Biochemist: The target is a bacterial nuclear transport factor 2 family protein: MTDAAAVEAALYGVATALDSRDWAALGAAFADDAHGYGVDGRAAIVAQVQAHLGGCGPSQHLIGNLRVTVDGDTARSLAYARVFHVGAGDAADAVYECMGEYSDTWARAPEGWRLTRRRFTIAIERGDRGVLRPG

The starting antibody Fv, numbered sequentially along each chain, is: VH: EVQLVESGGGLVQPGGSLKLSCAASGFTYISDPINWVRQAPGKGLEWVARIEFQLPVYDTYYADSVKDRFTISRDDSKNTAYLQMNNLKTEDTAVYYCARGAPGDAYGFAYWGQGTLVTVSS VL: QTVVTQEPSLTVSPGGTVTLTCGSSTGAVTVANEANWVQQKPGQAPRGLIGSTSNRFSGTPARFSGSLLGGKAALTLSGVQPEDEAEYYCLLEYTSGAVFGGGTKLTVL

Modelled complex:
């Protein structure tokens, strides 16, 4: 497996972990001192994501148009994402859809590539952002 | 056409406060990163602060020189970013620029405003 | 304290080729540092040229190219024009924010 293919597989694994609410798998995808979702550190990242996806119904992160640049033990990726969220509880009839681009940096670790920075730039959104709420 | 216009600069005494605005027009996306960058007279560029929307929160960053004194914010309904500057010091004297991203610019330095002058002097 | 280092000045003849470099006090510059290049002419606001190491922004002339070279970010101008005389700033991304270099004054003679 090439390094670029390994980064691609790791990126898809993050999307799967998000949609399945697999918090252990999500945490394993990040370096200890990563930044993402507005917070510093693996544990804080998982807690931040869990606090907002944990209050949602089903979601799907579709990843495509991937571009990966590998430079030794570091990498950078760009990927389109199309994300649907369905509300839960009182918001069960509401949806939130966003489309944009993940800009991610990675470091090689013994067990695979780990995210060091994750950023998402929204290009298009529809629906009710209120779907994304604390659980 | 994309434009960024800074405003709110002026003369202020040390220890004072000032709020800068960066009004954007011609942009269609609201989550792009927005940066404040300053340039003291006769000196180079110094990055000051960044704000970006990282759903579901606004993510902010500050240079060590301004941390705890400056607060960056944005009002996406007005396409405007703000820099609240408190406890100003003479070394904060500079032209303050805002910079914003474009497609293919992840960190928001593609487009620049013309700047607004802040002078901190007794 | 993280320092980003650039050549203070460089000179190039019109039509020539010049490479500006950008080093980090923390070690080799990598793609994770997302190098940006910014041009500023006297009395003018800065203008973005390149982001993410090598991505030319819309309106950046093709004679400007960005790369990693010898553990540094590099901006190469091929076929330099008189209007390229300016100060060029490099900016590197770190976990805690961004840091500008001191700038390179490019003189076209």
């Amino acid at each position: 497996m090439t390094d670029a293919a390994a980064v691609e597989a790791a990126l898809y694994g993050v999307a799967t972990a998000l949609d399945s609410r697999d918090w252990a798998a999500l945490g394993a995808a990040f370096a200890d001192d990563a930044h993402g979702y507005g917070v510093d550190g693996r544990a804080a990242i998982v807690a931040q994501v869990q606090a907002h996806l944990g209050g949602c119904g089903p979601s799907q992160h579709l990843i495509g148009n991937l571009r990966v640049t590998v430079d030794g033990d570091t990498a950078r990726s760009l990927a389109y994402a199309r994300v649907f969220h369905v509300g839960a509880g009182d918001a069960a009839d509401a949806v939130y859809e966003c489309m944009g681009e993940y800009s991610d940096t990675w470091a090689r670790a013994p067990e695979g590539w780990r995210l060091t920075r994750r950023r998402f730039t929204i290009a298009i959104e529809r629906g009710d952002r209120g779907v994304l709420r604390p659980g | 056409e994309v434009q960024l216009v800074e405003s709110g600069g002026g003369l202020v005494q040390p220890g004072g406060s000032l709020k800068l605005s960066c009004a954007a027009s011609g942009f269609t996306y609201i989550s792009d990163p927005i940066n404040w960058v300053r340039q003291a007279p006769g000196k180079g560029l110094e990055w000051v602060a960044r704000i970006e929307f990282q759903l579901p929160v606004y993510d902010t960053y500050y240079a060590d020189s301004v941390k705890d004194r400056f607060t960056i914010s944005r009002d996406d309904s007005k396409n405007t970013a703000y820099l609240q500057m408190n406890n100003l010091k003479t070394e904060d004297t500079a032209v303050y620029y805002c910079a914003r991203g474009a497609p293919g610019d992840a960190y928001g330095f593609a487009y620049w405003g013309q700047g607004t002058l802040v002078t901190v002097s007794s | 304290q993280t320092v980003v280092t650039q050549e203070p000045s460089l000179t190039v003849s019109p039509g020539g080729t010049v490479t500006l470099t950008c080093g980090s006090s923390t070690g080799a510059v990598t793609v994770a540092n997302e190098a940006n290049w910014v041009q500023q002419k006297p009395g003018q606001a800065p203008r973005g040229l390149i982001g993410s190491t090598s991505n030319r922004f819309s309106g950046t002339p093709a004679r400007f190219s960005g790369s990693l070279l010898g553990g540094k970010a590099a901006l190469t101008l091929s076929g330099v024009q008189p209007e390229d005389e300016a100060e060029y700033y490099c900016l590197l991304e770190y976990t805690s924010g961004a840091v500008f270099g001191g700038g390179t004054k490019l003189t076209v003679l």

What is the site like?

Structural biologist: It is mostly strands, carrying target Arg76, Arg117, Arg119 and Ile122, with nearby loop and helix residues such as His35 and Arg129. All structures and changes in binding here are predicted, not measured.

Biochemist: Each round mutates the best design so far, the baseline. What does light Glu93 to Asp do?

Structural biologist: This CDR-L3 glutamate only grazes target Arg117. Predicted affinity increases, and the mutation is kept. Aspartate forms a salt bridge with that arginine, probably because the shorter side chain positions its charge better. Target Arg119 also switches salt-bridge partners, from heavy Glu52 to light Glu34.

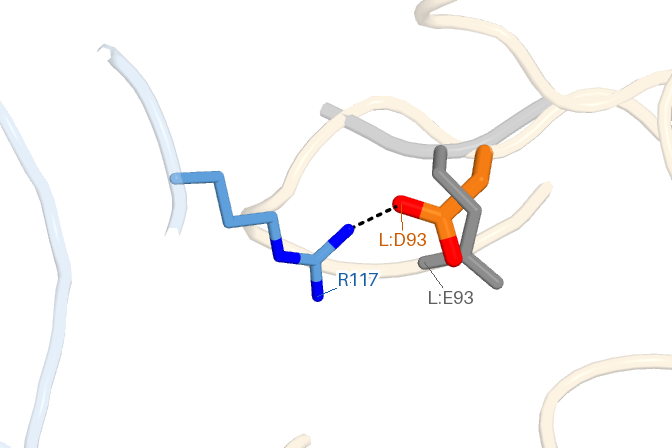
Light Glu93 to Asp beside target Arg117, with the old side chain gray, the new one orange and the target blue. In every panel, a dashed line is a polar contact in that particular model; the text follows the consensus of the predictions, so the two can differ.

Biochemist: And light Gly97 to Tyr?

Structural biologist: The glycine, also in CDR-L3, has no lasting contact with the target. The mutant comes out far behind in the prediction. Tyrosine makes none either, so direct contacts don't explain it; perhaps the loop needs glycine's flexibility or small size.

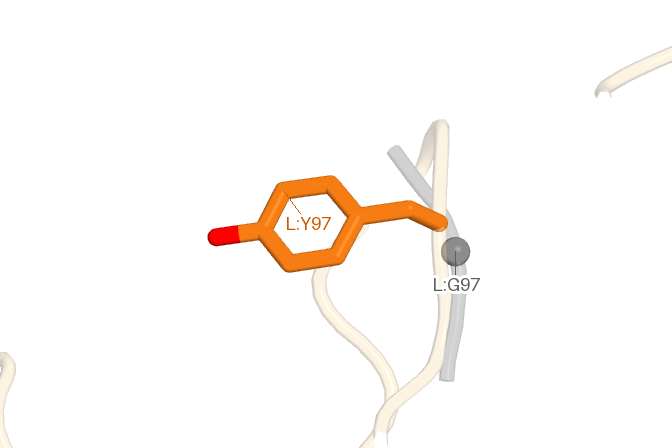
Light Gly97 to Tyr, with no target residue close enough to draw.

Biochemist: What about heavy Ser31 to Thr, Phe53 to Tyr and Tyr58 to Trp together?

Structural biologist: Heavy Ser31, in CDR-H1, rests against target Ile122 and hydrogen-bonds to its backbone. In CDR-H2, heavy Phe53 meets target Ile122 and Arg129, while heavy Tyr58 has no regular target partner. The trio comes out ahead in the prediction and joins the baseline. Threonine keeps the packing and a bond to that backbone, tyrosine retains only the arginine, and tryptophan stays unengaged. The contacts don't explain the gain, and no single mutation can take credit.

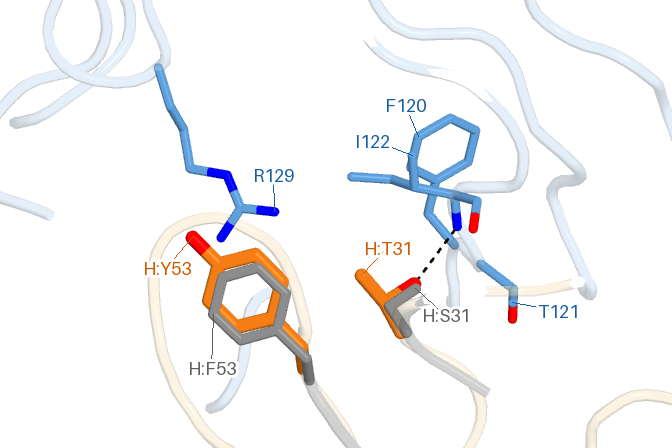
Heavy Ser31 to Thr and Phe53 to Tyr, with target Phe120, Thr121, Ile122 and Arg129.

Biochemist: Light Ala32 to Thr?

Structural biologist: This CDR-L1 alanine lies against target Thr105. Predicted affinity is essentially unchanged, so alanine stays. Threonine also reaches target Thr74, suggesting spare room but little reward for filling it.

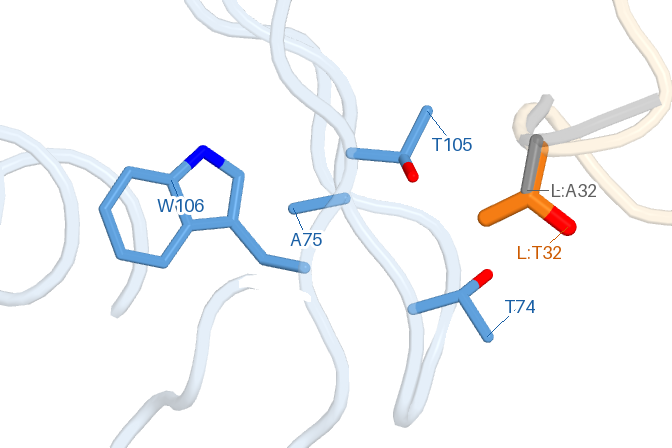
Light Ala32 to Thr, near target Thr74 and Thr105.

Biochemist: How does heavy Val57 to Tyr fare?

Structural biologist: The valine, in CDR-H2, brushes target Tyr37, Gly38 and Gln48. Predicted affinity decreases. Tyrosine packs against target His52 and hydrogen-bonds to it, but heavy Gln54 loses its hold on target Arg119 and the Phe120 backbone, apparently a poor trade.

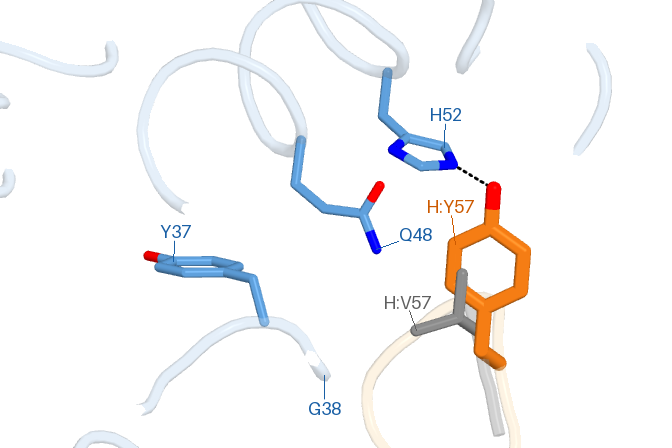
Heavy Val57 to Tyr, among target Tyr37, Gly38, Gln48 and His52.

Biochemist: And light Val31 to Thr?

Structural biologist: From CDR-L1, valine nestles against target Asp71, Thr74, Ala75 and Arg76. The prediction puts threonine far behind. It merely skims target Asp71, and neighboring light Thr30 and Ala32 lose their packing. The shapes are similar, so this spot probably disfavors a hydroxyl in place of a methyl.

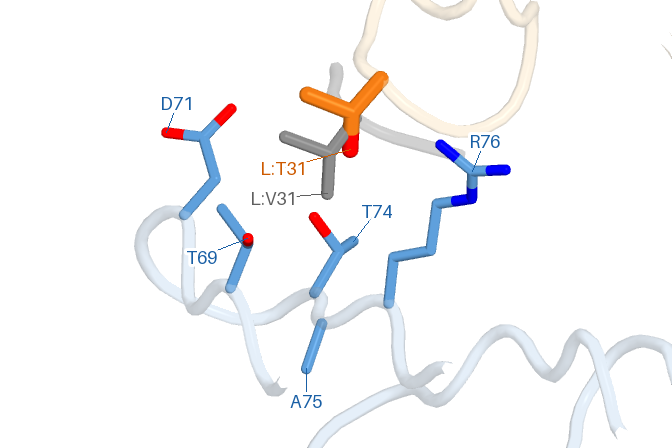
Light Val31 to Thr, with target Asp71, Thr74, Ala75 and Arg76.

Biochemist: What happens with heavy Tyr107 to Arg?

Structural biologist: This CDR-H3 tyrosine leans on target Ser103 and Arg119 and hydrogen-bonds to Thr121. Predicted affinity decreases sharply. The mutant cannot be placed reliably, so its contacts are unknown, though a positive charge near target Arg119 would plausibly be repelled.

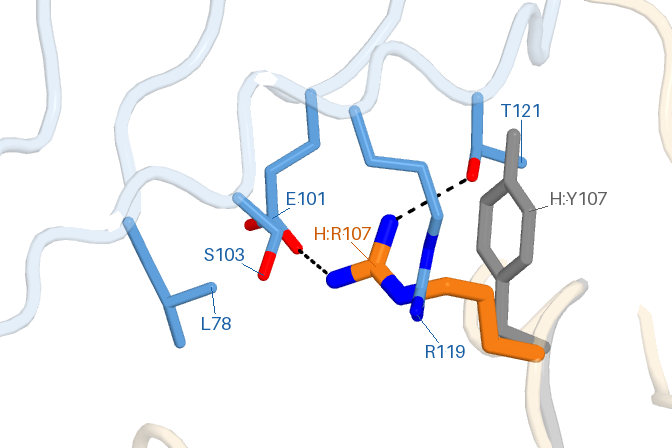
Heavy Tyr107 to Arg near target Ser103, Arg119 and Thr121, with the old binder overlaid on the new pose.

Biochemist: Heavy Ile30 to Gly?

Structural biologist: The CDR-H1 isoleucine touches target Ile122 and Glu125 and pairs backbone to backbone with the former. Glycine comes out far behind in the prediction. Only a faint contact with target Ile122 survives, and heavy Tyr29 lets go of target Thr121 and Ala123. The side chain likely braces the loop against this strand.

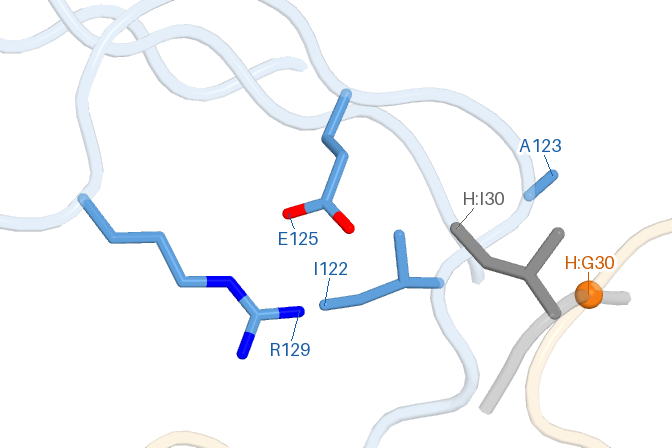
Heavy Ile30 to Gly, beside target Ile122, Ala123 and Glu125.

Biochemist: What about light Thr95 to Ser?

Structural biologist: In CDR-L3, threonine sits against target His35 and Arg117. The mutation decreases predicted affinity. Serine loses the histidine and scarcely reaches the arginine, suggesting that the missing methyl supplies useful packing.

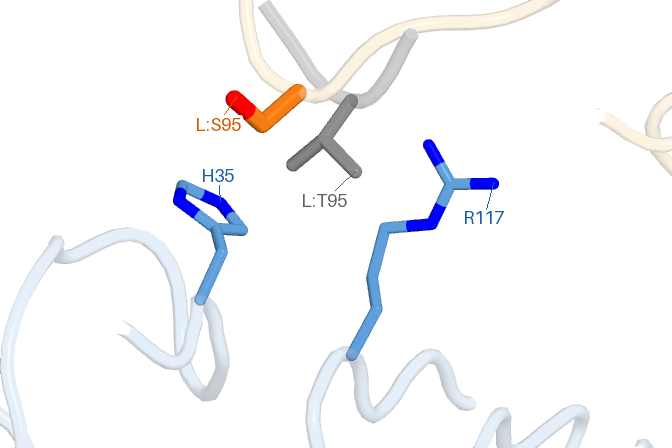
Light Thr95 to Ser, with target His35 and Arg117.

Biochemist: And light Thr30 to His, Asp93 to Ile and Thr95 to Tyr combined?

Structural biologist: Light Thr30 contacts target Thr74, light Asp93 makes its salt bridge to target Arg117, and light Thr95 packs as just described. This set lands far behind in the prediction. Histidine hardly touches target Thr74, isoleucine only grazes target Arg119, and tyrosine keeps just target His35. Losing the acid may matter, but the effects cannot be separated.

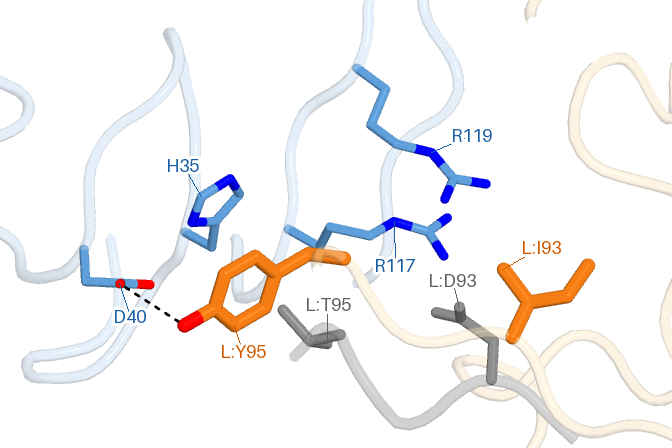
Light Thr95 to Tyr and Asp93 to Ile, near target His35, Arg117 and Arg119.

Biochemist: How about heavy Arg50 to Glu, heavy Gln54 to Lys and light Glu34 to Trp?

Structural biologist: Heavy Arg50 sits near the like-charged target Arg117. Heavy Gln54 contacts target Tyr37, Arg119 and the Phe120 backbone, and light Glu34 forms salt bridges with target Arg76 and Arg119. There is a large decrease in predicted affinity. The new glutamate finds no steady partner, lysine bonds to the target Arg118 backbone instead, and tryptophan packs broadly without salt bridges. Heavy Ile30 also loses its contacts. These losses probably outweigh any relief from repulsion, though no mutation is isolated.

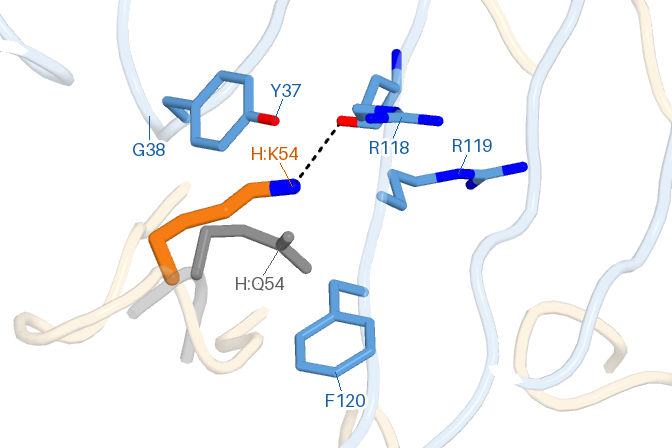
Heavy Gln54 to Lys, with target Tyr37, Gly38, Arg118, Arg119 and Phe120.

Biochemist: Heavy Thr31 to Tyr, Glu52 to Val and Ala106 to Ser?

Structural biologist: Respectively, the old residues hold target Ile122, brush target Arg119 and rest on target Thr121. In the prediction, the combination comes out far behind. No dependable pose emerges, so the cause remains unclear.

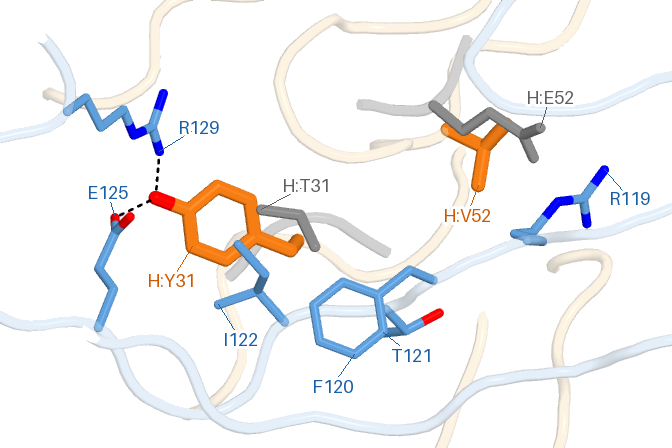
Heavy Thr31 to Tyr and Glu52 to Val, near target Arg119, Thr121 and Ile122.

Biochemist: What does light Ser52 to Gly do?

Structural biologist: This CDR-L2 serine hydrogen-bonds to target Arg76. Predicted affinity decreases steeply. Glycine makes no stable contact, and across the interface heavy Ile30 separates from target Ile122. The serine's bond may help orient the whole antibody.

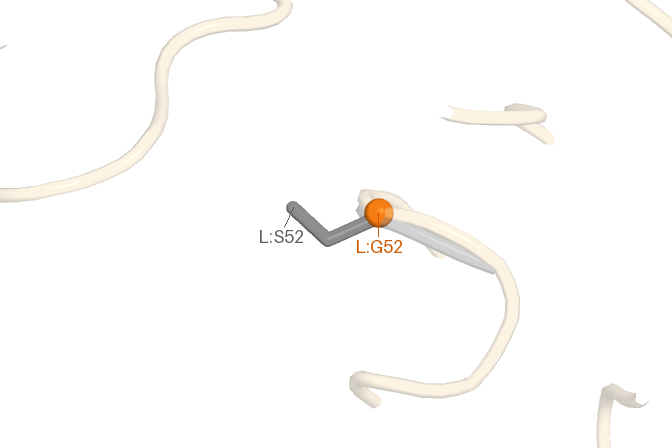
Light Ser52 to Gly, with the old binder overlaid on the new pose and no target residue near enough to draw.

Biochemist: And light Ser52 to Trp?

Structural biologist: The baseline still has serine bonded to target Arg76. Tryptophan comes out behind in the prediction. Its backbone bonds to that arginine and its ring spreads over target residues including Leu78, Ser103 and Thr105, but heavy Tyr107, light Thr30 and light Val31 each lose some packing. The bulk seems to displace useful neighbors.

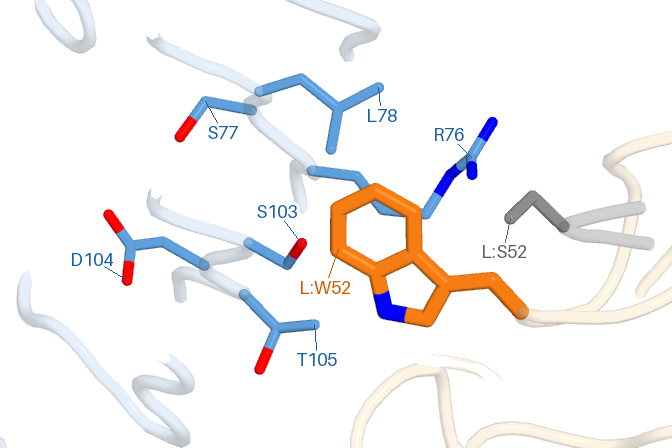
Light Ser52 to Trp, against target Arg76, Leu78, Ser103 and Thr105.

Biochemist: What about light Ala98 to Leu?

Structural biologist: This CDR-L3 alanine has no persistent target contact. Predicted affinity increases, and leucine enters the baseline. It has no such contact either, but light Asp93 gains a salt bridge to target Arg119, even as heavy Arg50 nears that same positive charge. The benefit is presumably indirect, perhaps through loop shape.

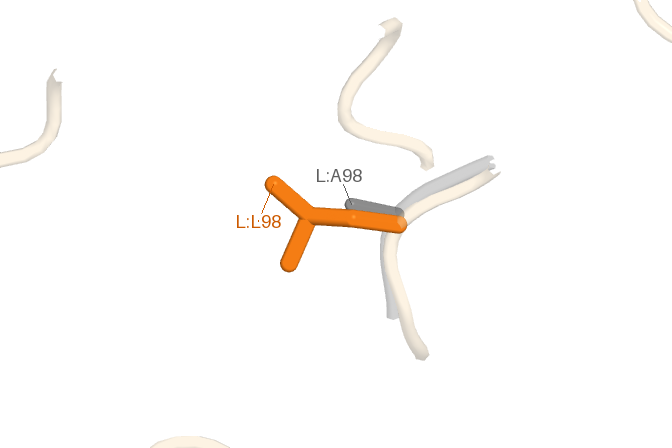
Light Ala98 to Leu, with no target residue within drawing range.

Biochemist: Which design is best overall?

Structural biologist: The one carrying light Glu93 to Asp and Ala98 to Leu, plus heavy Ser31 to Thr, Phe53 to Tyr and Tyr58 to Trp. It comes out far ahead of the start in the prediction, with a confidently modelled interface: VH: EVQLVESGGGLVQPGGSLKLSCAASGFTYITDPINWVRQAPGKGLEWVARIEYQLPVWDTYYADSVKDRFTISRDDSKNTAYLQMNNLKTEDTAVYYCARGAPGDAYGFAYWGQGTLVTVSS VL: QTVVTQEPSLTVSPGGTVTLTCGSSTGAVTVANEANWVQQKPGQAPRGLIGSTSNRFSGTPARFSGSLLGGKAALTLSGVQPEDEAEYYCLLDYTSGLVFGGGTKLTVL

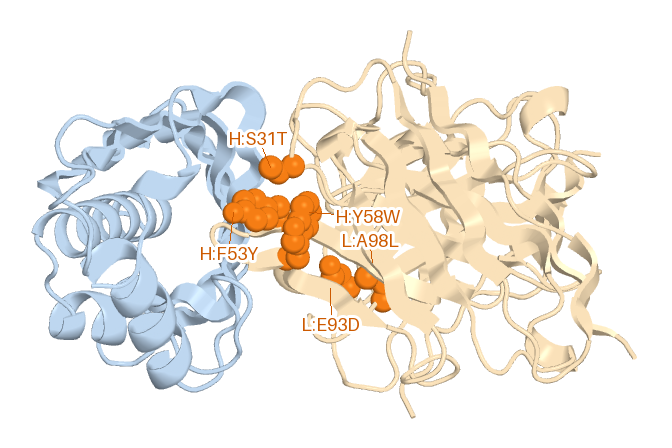
The final complex, with the target pale blue, the binder pale orange and side chains that differ from the start as orange spheres.

Biochemist: So what does this target want from a binder?

Structural biologist: The predictions favor acids facing target Arg76, Arg117 and Arg119: glutamate at light 34 and the shorter aspartate at light 93. They also favor a small hydrogen-bonding serine at light 52, nonpolar valine at light 31, threonine at light 95 and tyrosine at heavy 107, with heavy Ile30 packed along target Ile122 and heavy Gln54 bonded to the target Phe120 backbone. Away from direct contact, they prefer glycine at light 97 and leucine at light 98.

They argue against positive charge at heavy 107, trimming side chains that already pack or bond, and large rings at heavy 57 or light 52, where new contacts come at the expense of existing ones.